Q: What chemical problem does this site pose?

A: The target, an RNA polymerase sigma factor 70 region 4 type 2 domain-containing protein, offers a largely helical surface with leucines set among acidic and basic residues. A binder has to cover greasy patches while accommodating the charges beside them. All structures and binding effects here are computed, and none has been tested experimentally.

Q: Here is the target: MAEATHLATAAGDKDPRVGLRAVAALRKLLEQLEAVQVRSARVDGWSWQEIADELGVSKQAVHKKYGRR

And the starting binder: MTELQAIRAAKKLVDIVLEELEKAIENGSVDKELLRELRSYMSALVSAVENDPDFSEEFKEIMEEVYEIFSKIVDKLLE

The predicted pose of the binder on its target:
């Protein structure tokens, strides 16, 4: 029956670049949400160290990404 | 759990799917068991956000949309 068509679509006969663009768009949405929440945390008085702890990254990484404020 | 922790966790799950897709382009196949596990983890994460009264309704709505998009991507890859 049509199982081969579904498997080909899922297994990579289909253009996987459509999936990559969708995942990349979702990742960008999460980066934008992160930026909003980091800004909100700074307004609420959080230190860069506290933000870094929550994100699971170094203070230097947070400062590089969001610093200069 | 804070908004930043939830975002961190969601980003990790998305990054793993992205890495798997990049490998699939090179190798011609996806690890479907892994994709199902990642969907389950994302579902659990978003459920935890929905059940926590400390999160705003706006944050909960956005995280639910994240799950819906993530789930559709996985569904398509599993077809």
């Amino acid at each position: 029956m049509a199982e081969a068509t579904h498997l080909a679509t899922a297994a990579g006969d289909k253009d996987p670049r459509v999936g990559l663009r969708a995942v990349a768009a979702l990742r960008k949405l999460l980066e934008q949400l992160e930026a909003v929440q980091v800004r909100s945390a700074r307004v609420d008085g959080w230190s860069w160290q506290e933000i870094a702890d929550e994100l699971g990254v170094s203070k230097q990484a947070v400062h590089k990404k969001y610093g200069r404020r | 759990m804070t908004e930043l922790q939830a975002i961190r966790a969601a980003k990790k799950l998305v990054d793993i799917v992205l890495e798997e897709l990049e490998k699939a382009i090179e190798n011609g196949s996806v690890d479907k068991e892994l994709l199902r596990e990642l969907r389950s983890y994302m579902s659990a994460l978003v459920s935890a956000v929905e059940n926590d009264p400390d999160f705003s309704e706006e944050f909960k709505e956005i995280m639910e949309e994240v799950y819906e998009i993530f789930s559709k991507i996985v569904d398509k890859l599993l077809e």

Would a binder carrying K11->G outcompete this first working design?

A: No, it is predicted to lose badly. Binder K11, in the first helix, lies against target L30 and forms salt bridges with E31 and E34, despite nearby positive R27 and K65. Glycine offers neither reach nor charge and tends to loosen helices. No reliable bound arrangement emerges.

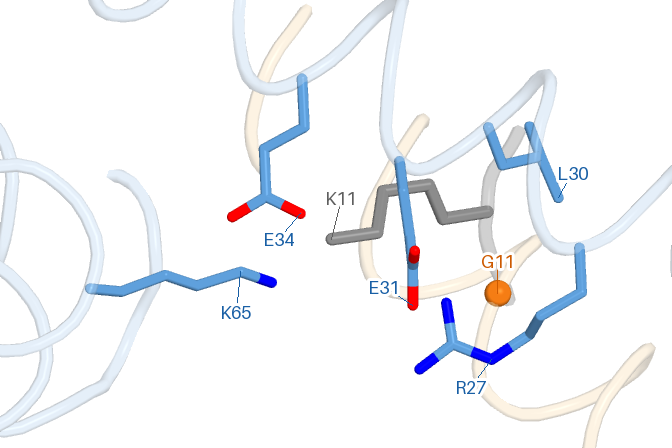
K11->G by target R27, L30, E31, E34 and K65, with the old side chain gray, the new orange and target residues blue. Dashes in these pictures mark polar contacts in a single prediction; the text follows the consensus of the predictions, so the two can differ.

Q: True or false: L77->P changes binding very little.

A: True, as modelled. Proline can disrupt a helix, but this position near the end of the third helix makes no lasting target contact with either residue. The working design keeps leucine.

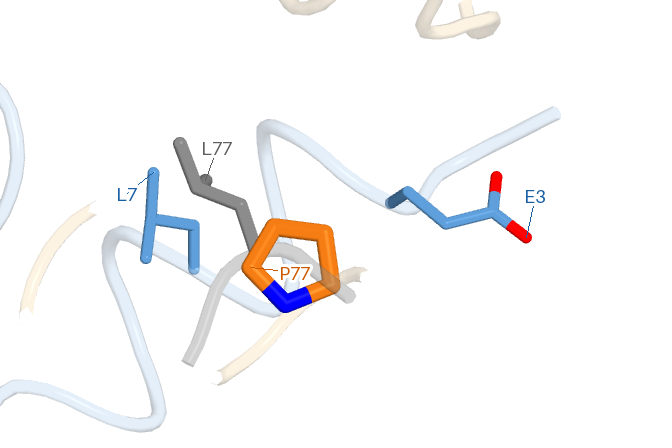
L77->P near target E3 and L7, with the old binder overlaid on the new pose.

Q: Will the target be bound less tightly after K11->F?

A: Yes, far less tightly by prediction, with no dependable pose. Phenylalanine is greasy enough for target L30 but cannot pair with E31 and E34, which suggests that bulk cannot replace lysine's charge.

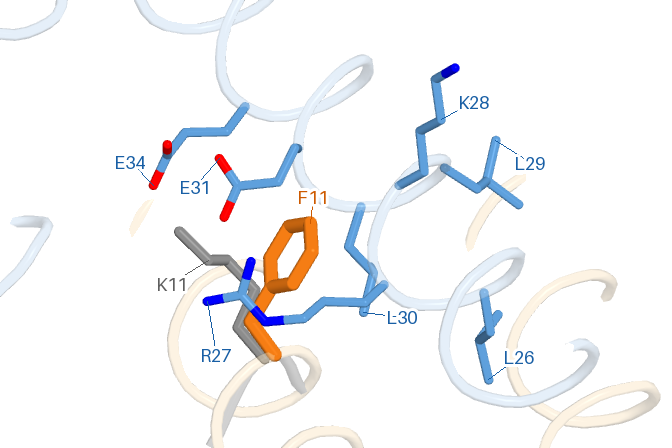
K11->F overlaid on the earlier pose, by target L30, E31 and E34.

Q: Is L4->R bad news for binding?

A: Yes, very bad news in the model. Binder L4, early in the first helix, nestles among target Q37, I51, E54 and L55. The mutant finds no convincing placement, probably because a long, charged side chain suits that partly greasy niche poorly.

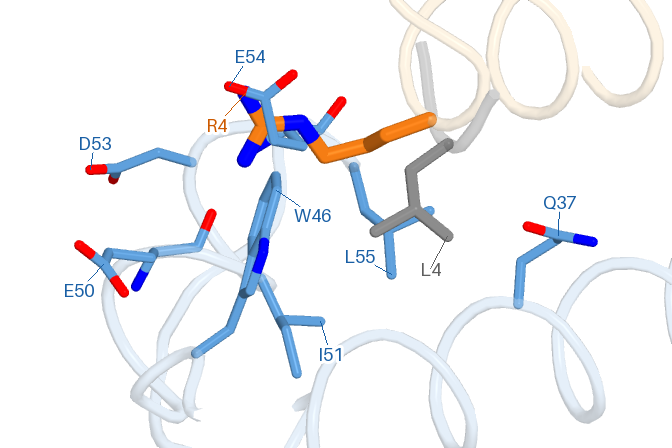
L4->R overlaid on the earlier pose, by target Q37, I51, E54 and L55.

Q: Is the effect of D15->S on affinity positive, negative or null?

A: Essentially null, as computed. Binder D15 forms a salt bridge with target R27, while serine makes no persistent contact. That bridge seems dispensable here, but the edit gains nothing and is dropped.

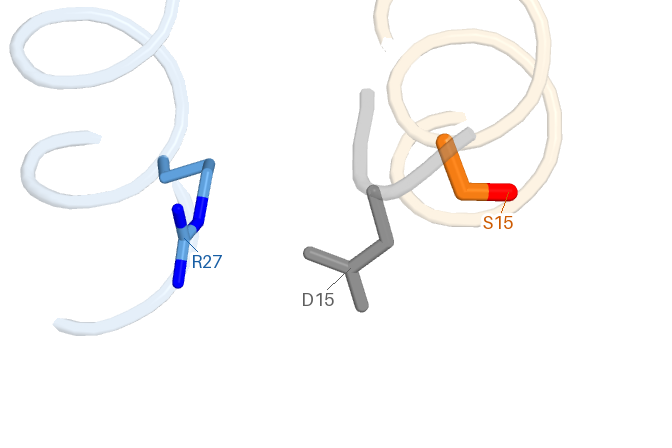
D15->S beside target R27.

Q: Would the L18->E mutant outcompete the working design?

A: Yes, it is predicted to win. Binder L18, in the first helix, rests on target V23. Glutamate keeps that contact and adds a salt bridge to R27, a likely source of the gain. Elsewhere, binder L21 and A24 meet target P16 and binder M63 meets target L33, while binder R8 loses a hydrogen bond to target L55's backbone and binder V14 leaves target L30. This becomes the working design.

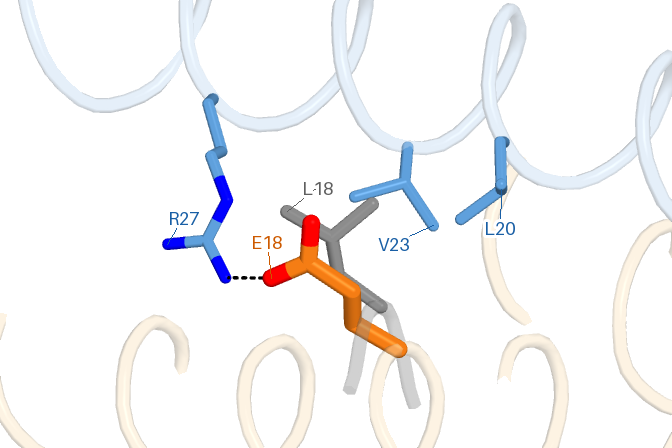
L18->E with target L20, V23 and R27.

Q: True or false: T2->S/E3->N/L21->I/E65->D changes binding very little.

A: True, by prediction. Binder S2 preserves the hydrogen bond to target E54, N3 adds one to target Q37, and I21 still covers target P16, G19 and L20. The shorter D65 loses target L29, and a few contacts fade elsewhere. Gains and losses may cancel, and the set is not kept.

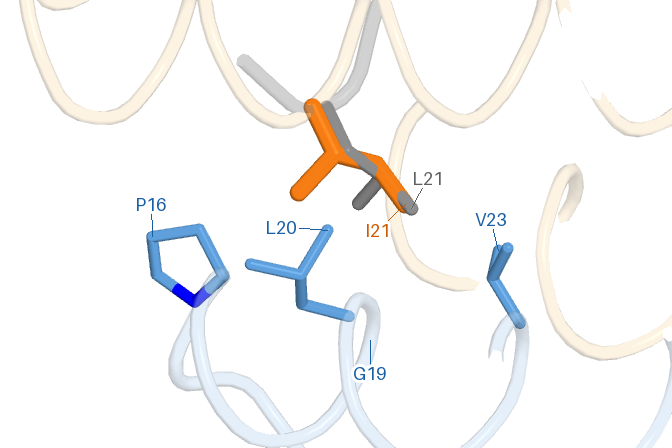
L21->I with target P16, G19, L20 and V23.

Q: Will the target be bound less tightly after F70->W?

A: No, about equally tightly in the model. Either ring on the third helix leans on target L26, though binder I73 now loses target V23. The larger ring finds no new partner, and F70 stays.

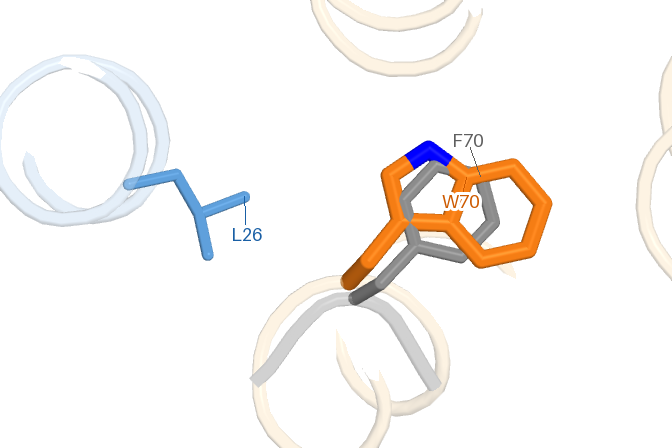
F70->W against target L26.

Q: Is V14->Q bad news for binding?

A: Yes, predicted binding weakens. Binder V14, midway along the first helix, sits against target L26 and R27, whereas glutamine touches L30 instead. A polar amide probably covers this leucine-rich stretch less well than compact valine.

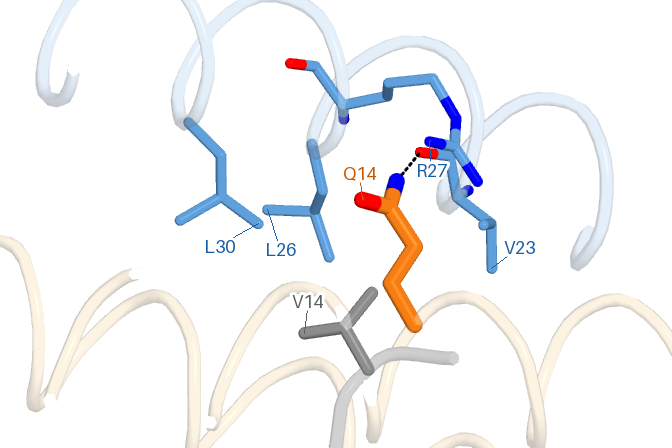
V14->Q among target V23, L26, R27 and L30.

Q: Is the effect of K11->E positive, negative or null?

A: Strongly negative, as computed. Glutamate still touches target L30, but both salt bridges vanish and its charge sits close to target E34. Binder L4 also loses target I51. Together with the glycine and phenylalanine mutants, this points to a need for positive charge here.

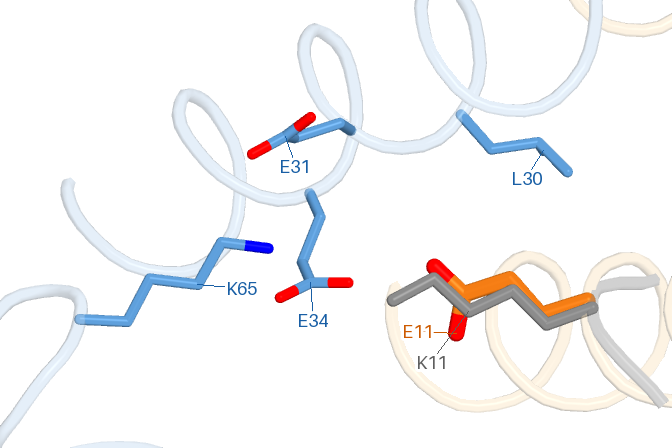
K11->E with target L30, E31, E34 and K65.

Q: Would the R8->M mutant outcompete the working design?

A: No, it is expected to lose. Binder R8 stretches from the first helix over target L55 and G56, while methionine meets only L55. Arginine's reach or its polar tip may matter.

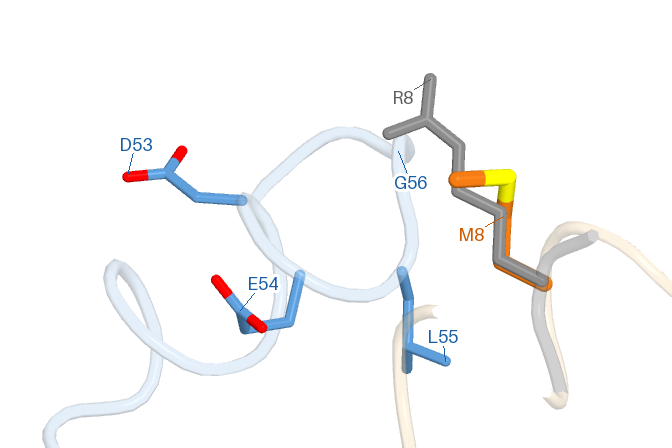
R8->M near target E54, L55 and G56.

Q: True or false: A24->L/I25->K/I62->K/E79->S changes binding very little.

A: False; predicted binding improves. Binder L24 brings a larger greasy side chain to target P16, and K25 keeps P16 while giving up R17 and L20. Binder K62 still lies on target L33, presumably through its carbon chain, and S79 only grazes target K14, as glutamate does. Binder E22 gains target L20. No single edit can be credited, and all four enter the working design.

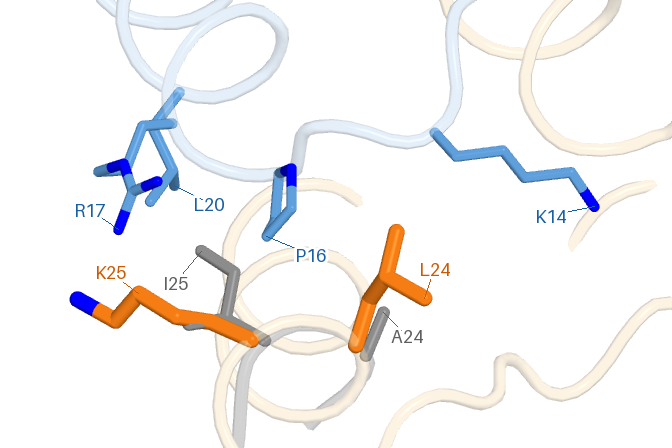
I25->K/A24->L near target K14, P16, R17 and L20.

Q: Will the target be bound less tightly after L4->G/R8->K/E18->T/E65->D?

A: Yes, much less tightly by prediction, and no trustworthy pose remains. Binder G4 cannot fill leucine's niche, T18 lacks the charge for target R27, and positions 8 and 65 both get shorter. Their separate shares of the loss are unknown.

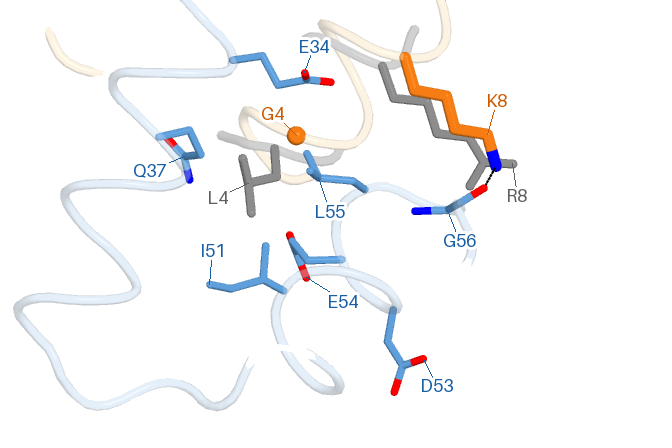
L4->G/R8->K near target Q37, I51, E54, L55 and G56.

Q: Is L4->I/R8->K/E65->D/K76->R bad news for binding?

A: Yes, the model favors the working design. Binder I4 misses target I51, K8 misses target G56, and D65 only brushes target L29. Binder R76 trades target G12 for D13 and V18, and binder F59 loses target L33. These conservative edits may together loosen the fit.

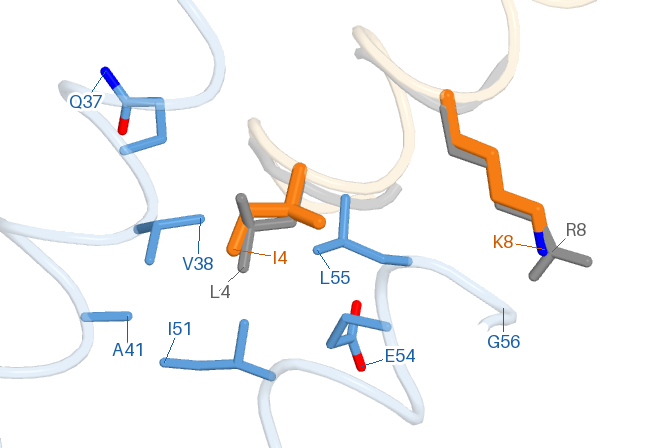
L4->I/R8->K near target Q37, I51, E54, L55 and G56.

Q: Is the effect of A9->E/K23->A/V46->F/K76->S positive, negative or null?

A: About null, as predicted. The first three positions have no consistent target contact before or after. Binder S76 exchanges contact with target G12 for a hydrogen bond to the D13 backbone, while binder K11 loses target L30. None of these edits is retained.

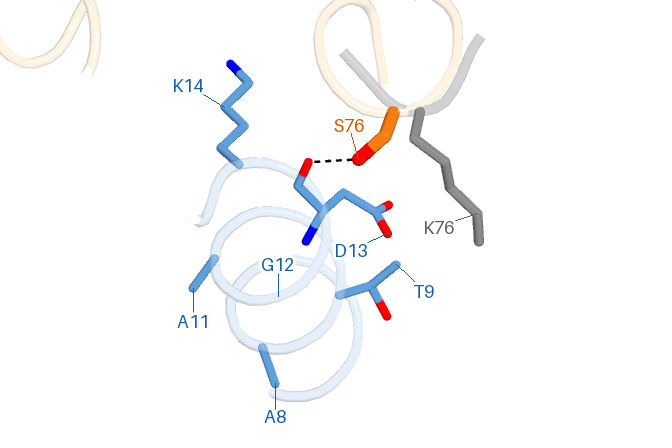
K76->S near target G12, D13 and K14.

Q: Would the F70->L mutant outcompete the working design?

A: Probably not; they look evenly matched in the model. Leucine still meets target L26, although binder F59, E65 and I73 each lose a contact. F70 stays, but a ring appears optional.

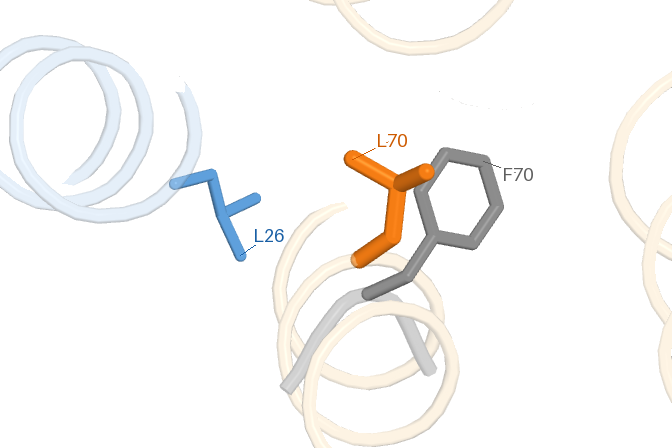
F70->L against target L26.

Q: True or false: R8->T/I69->T/K72->N/I73->Q changes binding very little.

A: False; predicted binding deteriorates. Binder T8 scarcely reaches target E54 and L55, and T69 keeps target L26 but loses A4 and A8. Binder N72 gives up marginal contacts, and Q73 only skims target G19 and A22, where isoleucine covers A22 and V23. Lost greasy coverage may contribute, but the R8 edit could also explain the decline.

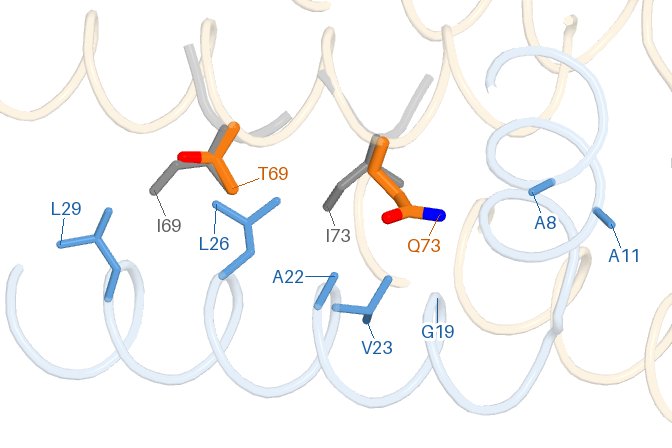
I73->Q/I69->T near target A8, G19, A22, V23 and L26.

Q: Will the target be bound less tightly after A10->K/E18->Q/F59->R/F70->I?

A: Yes, far less tightly as modelled, with no credible pose. Binder K10 and R59 put charges where nonpolar residues meet target L30 and L33, Q18 cannot form the salt bridge to target R27, and I70 reshapes the side chain facing target L26. Any of these could contribute.

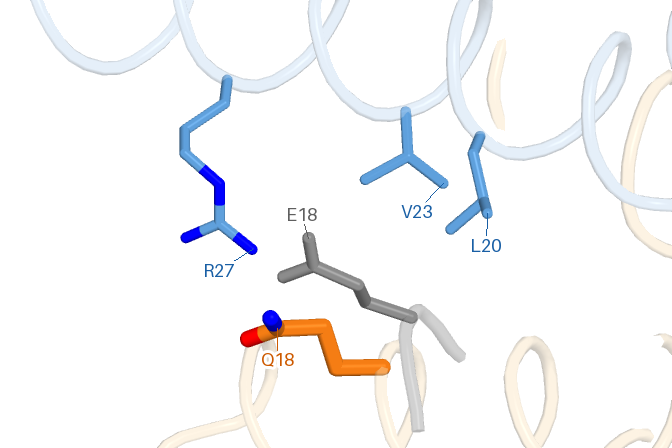
E18->Q overlaid on the earlier pose, by target L20, V23 and R27.

Q: Is L4->E bad news for binding?

A: Yes, the predicted loss is large. Glutamate keeps target E54 and L55 but loses Q37 and I51. Since arginine also fares badly, this niche seems to want a hydrophobic residue over either charge.

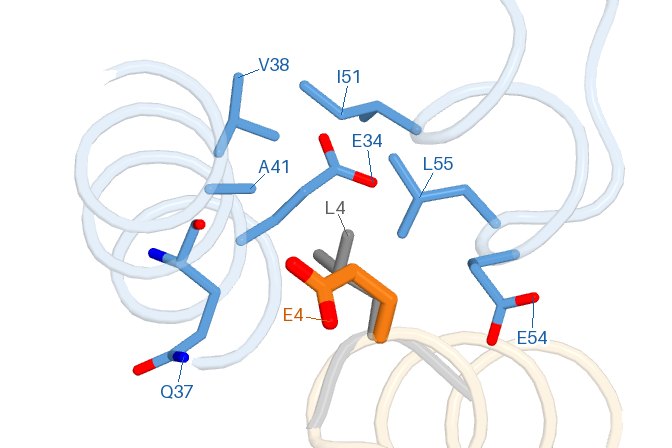
L4->E among target Q37, I51, E54 and L55.

Q: Which design comes out best?

A: The one carrying L18->E/A24->L/I25->K/I62->K/E79->S, predicted to bind far better than the start, with a confidently modelled interface.

Its sequence: MTELQAIRAAKKLVDIVEEELEKLKENGSVDKELLRELRSYMSALVSAVENDPDFSEEFKEKMEEVYEIFSKIVDKLLS

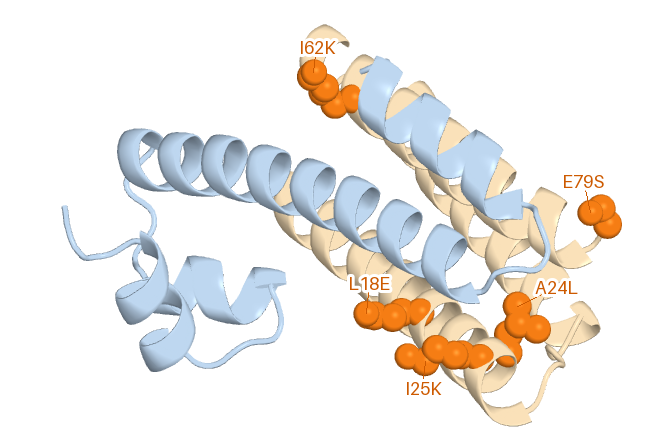
The final complex, with the target pale blue, the binder pale orange and side chains that differ from the start as orange spheres.

Q: What does this target want from a binder?

A: The predictions favor a first helix with leucine at 4 against target I51 and L55, arginine at 8 over target L55 and G56, and lysine at 11 pairing with target E31 and E34. They also favor a compact hydrophobic residue at 14 by target L26, and glutamate at 18 beside target R27.

On the third helix, binder F59, V66, I69, F70 and I73 cover the greasy strip from target A22 to L33, with phenylalanine, tryptophan or leucine all tolerated at 70. The edits at 24, 25, 62 and 79 are supported only as a group.

The models argue against charge at 4, losing the positive charge at 11, methionine at 8 and glutamine at 14. Making positions 69 and 73 polar is also suspect, though that evidence comes mixed with other edits.